# Mutating a minibinder against a glutathione S-transferase N-terminal domain

The target was a glutathione S-transferase N-terminal domain-containing protein from Bdellovibrionota.

Target sequence: MKKLELYFFPQCPYCQIVESALRVTGLENSVTYYDIHDEPHRKEELIKMTGRGTVPCLVIDGKPMHESRDIADWLHKYAKEIAHGGDQVSGN

Its site comprised a loop (Phe9 to Cys12) and helical surfaces spanning Pro13 to Val24 and Ser68 to His76. The binder was a helical protein of 90 residues.

Starting binder: SSFEFPKEFAKYMDEDEIVDFFDALMEFIEKMDIEDFINAMNERDIKWIRYILELADYYEEEAEKKGNKKLLEIAKELKKLLKELLKRLD

Nothing here was measured; every structure and outcome is a computed prediction. Each variant was made from the incumbent, the best design so far, and compared with it. All mutations were in the binder.

## 1. p.Pro6Trp

For the p.Pro6Trp variant, predicted affinity rose, and it became the incumbent. Neither residue held a steady target contact from this first-helix position, and binder Met13 lost touch with target Pro13. Replacing proline may have steadied the helix, but the contacts did not explain the gain.

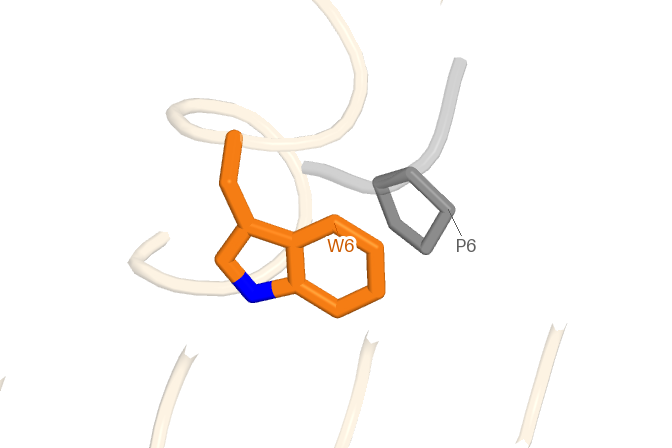
Close-up of p.Pro6Trp, old binder laid onto the new pose, with the old side chain gray, the new orange and no target residue (blue in these views) near enough to draw. Each close-up shows one of several predicted models, with close polar atoms joined by dashes; the description keeps to bonds found in a majority of the models.

## 2. p.Phe28Leu

The prediction for p.Phe28Leu was a decline from the incumbent. From the second helix, the ring had rested on target Ile17, Ser20, Ala21 and Ala72. With leucine the binder could not be placed reliably, perhaps because the smaller side chain underfilled this mostly nonpolar patch.

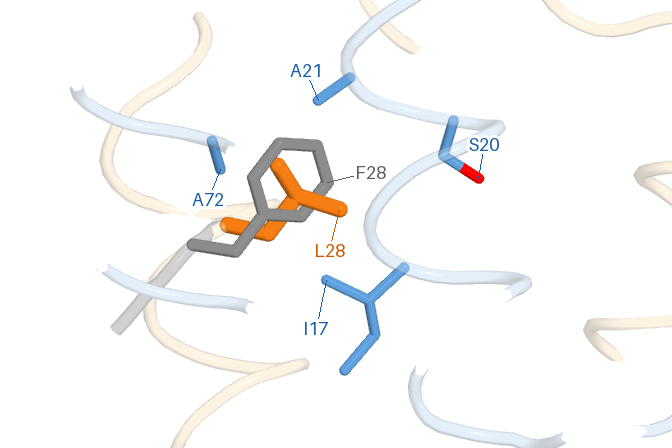
Close-up of p.Phe28Leu with target Ile17, Ser20, Ala21 and Ala72.

## 3. p.Phe21Arg

The binder bearing p.Phe21Arg was predicted to underperform the incumbent badly. Also in the second helix, Phe21 had nestled against target Pro13, Tyr14 and Ile17, with a backbone hydrogen bond to Tyr14. Arginine gave no dependable pose; burying a charge among those hydrophobic groups was probably too costly.

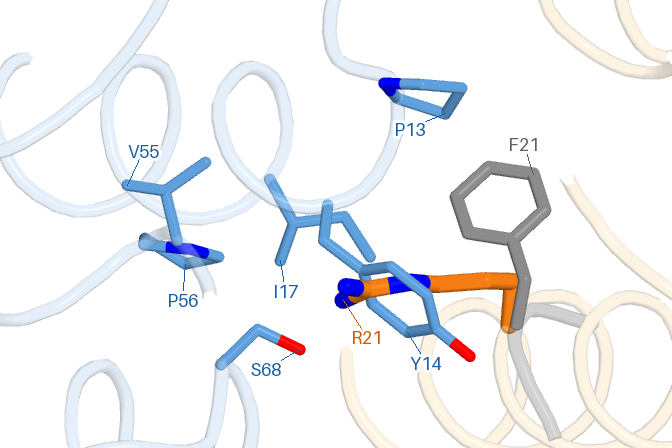
Close-up of p.Phe21Arg, laid onto the earlier pose, with target residues including Pro13, Tyr14 and Ile17.

## 4. p.Asp20Lys

It seemed from the model that p.Asp20Lys left affinity far lower. The second-helix aspartate had hydrogen-bonded to target Tyr14 and held target Arg69 through a salt bridge and a backbone hydrogen bond. Lysine left the pose uncertain, plausibly because attraction to Arg69 had become repulsion.

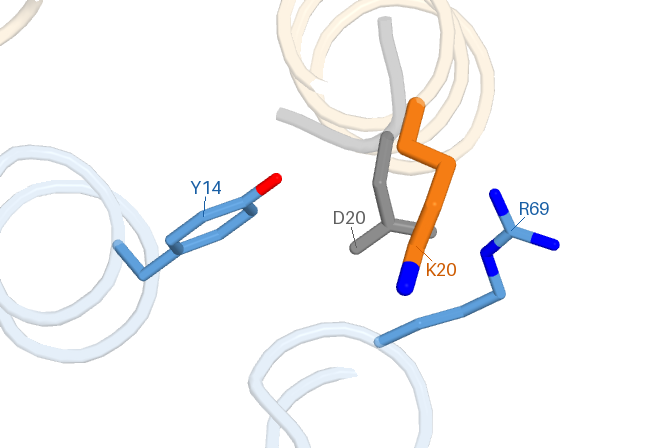
Close-up of p.Asp20Lys with target Tyr14 and Arg69.

## 5. p.Glu17Gln

With p.Glu17Gln in place, computed binding was about the same, and the incumbent stayed. Both side chains merely grazed target Tyr14 from the second helix, so the charge apparently contributed little here.

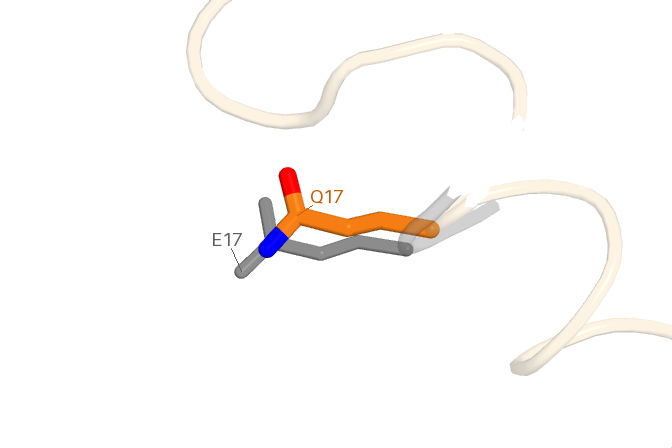
Close-up of p.Glu17Gln, with no target residue near enough to draw.

## 6. p.Ser2Met

The p.Ser2Met variant was expected to bind on par with the incumbent and was not kept. Serine, in the N-terminal loop, had no lasting target contact, and methionine only brushed target Gln16, seemingly too lightly to help.

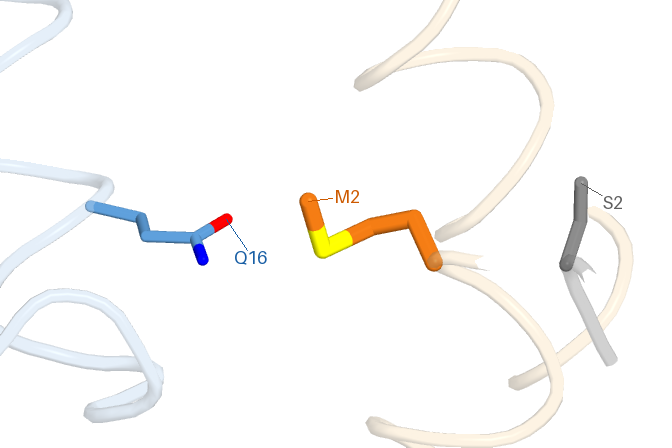
Close-up of p.Ser2Met with target Gln16, the old binder laid onto the new pose.

## 7. p.Met32Val + p.Trp48Phe

For the p.Met32Val + p.Trp48Phe variant, predicted affinity rose sharply, making it the incumbent. In the loop after the second helix, valine kept methionine's contact with target Val24 but not His76. In the fourth helix, tryptophan had hydrogen-bonded to target Gln16 and leaned on Gln16, Ile17 and Ser20; phenylalanine retained just the packing against Gln16.

Binder Asp45 gained a hydrogen bond to target Ser20, while binder Phe28 left target Ala72. Smaller side chains may have let the binder seat better, but neither mutation could be credited alone.

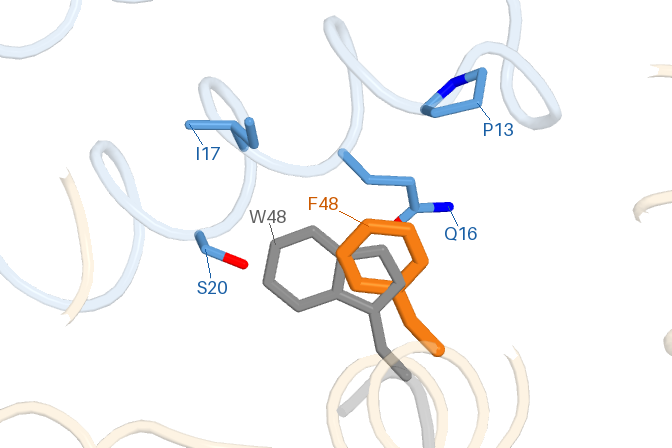
Close-up of p.Trp48Phe with target Pro13, Gln16, Ile17 and Ser20.

## 8. p.Leu25Gln

The prediction for p.Leu25Gln showed no real departure from the incumbent, which remained. Glutamine lay against target Ile17 from the second helix, as leucine had. Binder Phe5 reached target Pro10, and binder Arg44 traded a salt bridge with target Glu19 for hydrogen bonding and packing with Gln16. These shifts may have offset one another.

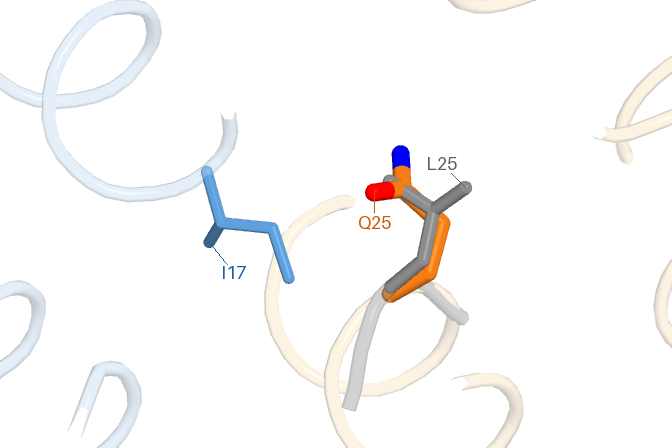
Close-up of p.Leu25Gln with target Ile17.

## 9. p.Phe9Gln

The binder bearing p.Phe9Gln outperformed the incumbent in the prediction and replaced it. This first-helix glutamine kept the ring's contacts with the target's own Phe9 and Pro13 and added Gln11. Binder Phe5 met target Pro10, and binder Arg44 and Asp45 gained hydrogen bonds to target Gln16. A flexible polar side chain may have suited this partly polar loop better.

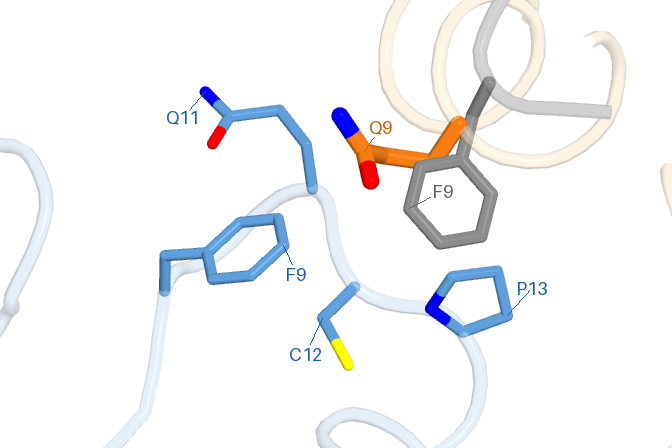
Close-up of p.Phe9Gln with target Phe9, Gln11, Cys12 and Pro13.

## 10. p.Asp20Lys + p.Glu27Ser

It appeared that p.Asp20Lys + p.Glu27Ser left modelled affinity much lower. Both second-helix acids had formed salt bridges with target Arg69; now lysine only skimmed target Tyr14, and serine scarcely reached Arg69. Binder Phe5 and Gln9 also lost contacts with the target loop.

Removing Glu27 relieved a like-charge approach to target Asp73, but its separate effect was unknown, since p.Asp20Lys had already been damaging alone.

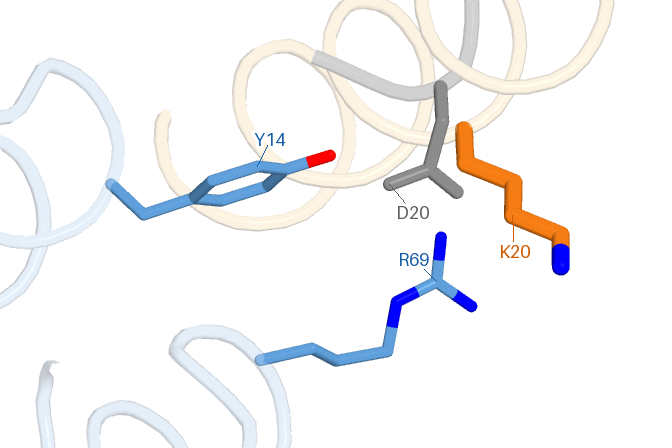
Close-up of p.Asp20Lys with target Tyr14 and Arg69.

## 11. p.Phe28Leu

With p.Phe28Leu in the current incumbent, predicted binding was far weaker. The ring now covered target Ile17, Ser20, Ala21 and Val24, and leucine again yielded no trustworthy pose. Hydrophobicity without the broad aromatic face was apparently insufficient.

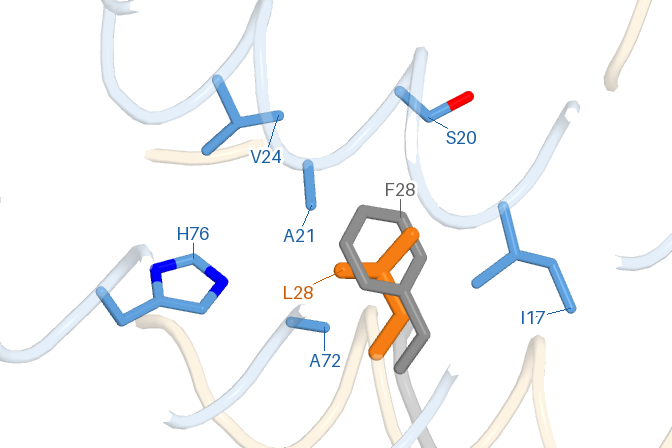
Close-up of p.Phe28Leu with target residues including Ile17, Ser20, Ala21 and Val24.

## 12. p.Asp20Lys

The p.Asp20Lys variant was expected to bind much more weakly than the incumbent. Aspartate's bonds to target Tyr14 and Arg69 gave way to an unsettled pose. Improvements elsewhere evidently could not compensate for reversing this charge.

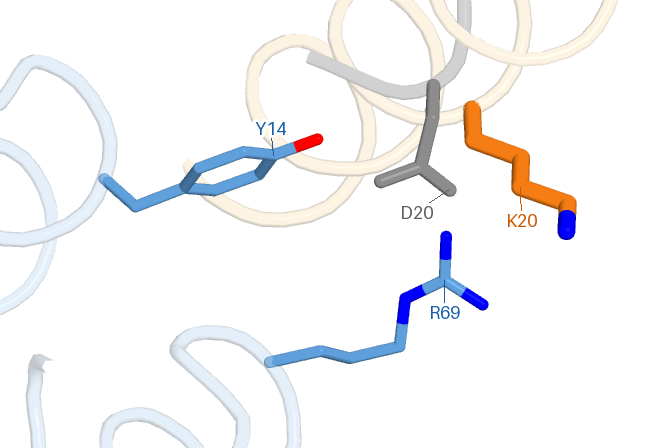
Close-up of p.Asp20Lys with target Tyr14 and Arg69.

## 13. p.Asp45Tyr

For the p.Asp45Tyr variant, computed affinity fell steeply. From the fourth helix, aspartate had hydrogen-bonded to target Gln16 and Ser20 and paired with the charge of Arg23. Tyrosine, bulky and neutral, presumably could not sustain that network, and no convincing pose emerged.

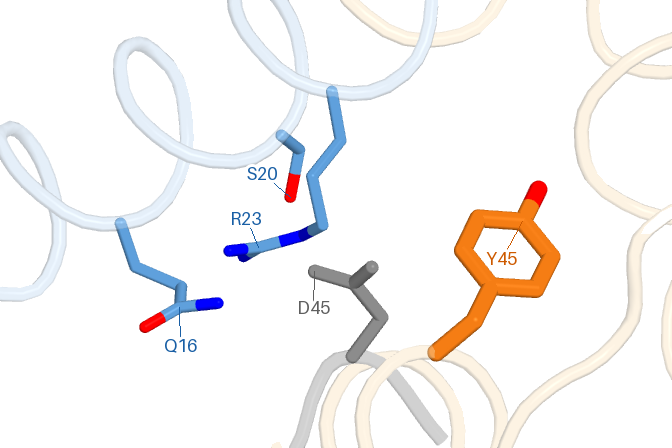
Close-up of p.Asp45Tyr, laid onto the earlier pose, with target Gln16, Ser20 and Arg23.

## 14. p.Ser2Met

The prediction for p.Ser2Met this time was a large decline. Neither residue engaged the target steadily, yet binder Phe5 lost target Pro10, and binder Arg44 lost hydrogen bonds to the target's Pro10 backbone and Gln16. The once neutral mutation may have disturbed contacts acquired since, though how was unclear.

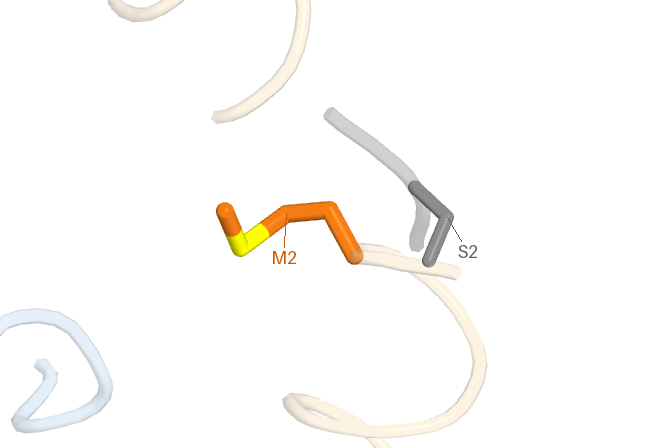
Close-up of p.Ser2Met, with no target residue near enough to draw.

## 15. p.Glu17Gln + p.Met41Leu

The binder bearing p.Glu17Gln + p.Met41Leu was predicted to fall far short of the incumbent. Position 17 still grazed target Tyr14, and loop position 41 had no stable target contact either way. However, binder Phe5, Gln9 and Arg44 lost contacts with the target loop, and Arg44 approached the like-charged target Arg23. Because p.Glu17Gln had been neutral only in an earlier background, neither mutation could be singled out.

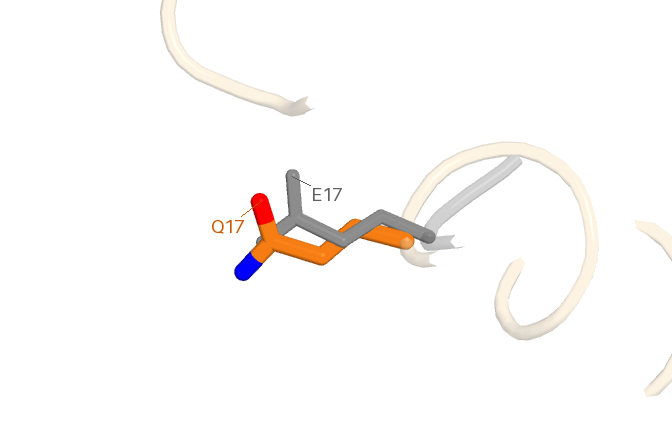
Close-up of p.Glu17Gln, with no target residue near enough to draw.

## 16. p.Asp36Leu

It seemed that p.Asp36Leu left predicted affinity lower. Like aspartate, leucine made only glancing contact with target Val24 from the third helix, and binder Ala40 slipped off that valine. The added hydrophobicity apparently bought no useful packing.

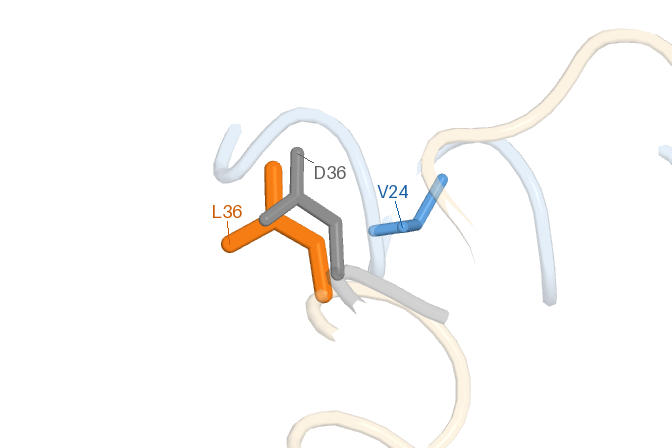
Close-up of p.Asp36Leu with target Val24.

## The resulting design

The best design was variant 9, carrying p.Pro6Trp + p.Phe9Gln + p.Met32Val + p.Trp48Phe. It was predicted to bind far better than the start, with a confidently modelled interface in which binder Trp6 now touched target Gln11.

Final binder: SSFEFWKEQAKYMDEDEIVDFFDALMEFIEKVDIEDFINAMNERDIKFIRYILELADYYEEEAEKKGNKKLLEIAKELKKLLKELLKRLD

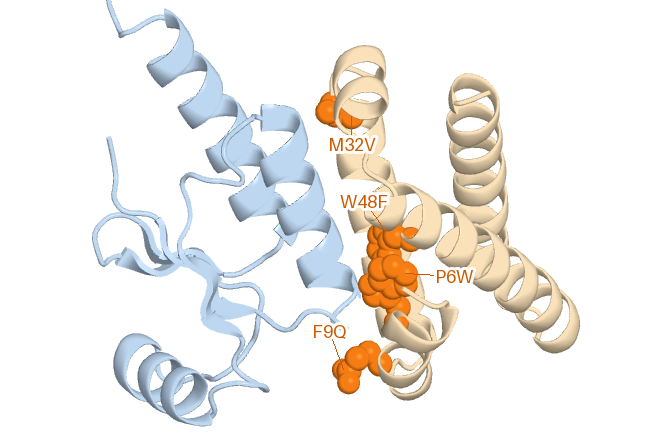
The whole final complex, target pale blue and binder pale orange, with side chains that differ from the start as orange spheres.

## What this target wants

The predictions favored aromatic rings at binder positions 21 and 28, covering the target's nonpolar surface from Pro13 to Val24. They also favored aspartates at 20, facing target Tyr14 and Arg69, and at 45, facing Gln16, Ser20 and Arg23. Binder Asp23 and Glu27 added salt bridges to target Arg69, and Lys31 to target Asp73, though none was tested alone.

Around this core, the preferred binder had Trp6, Gln9, and the smaller hydrophobic pair Val32 and Phe48. The predictions argued against positive charge at 20 or 21, leucine at 28 or 36, and tyrosine at 45. Even positions away from the target deserved caution, since large predicted losses accompanied a loosened hold of binder Phe5 and Arg44 on the target loop.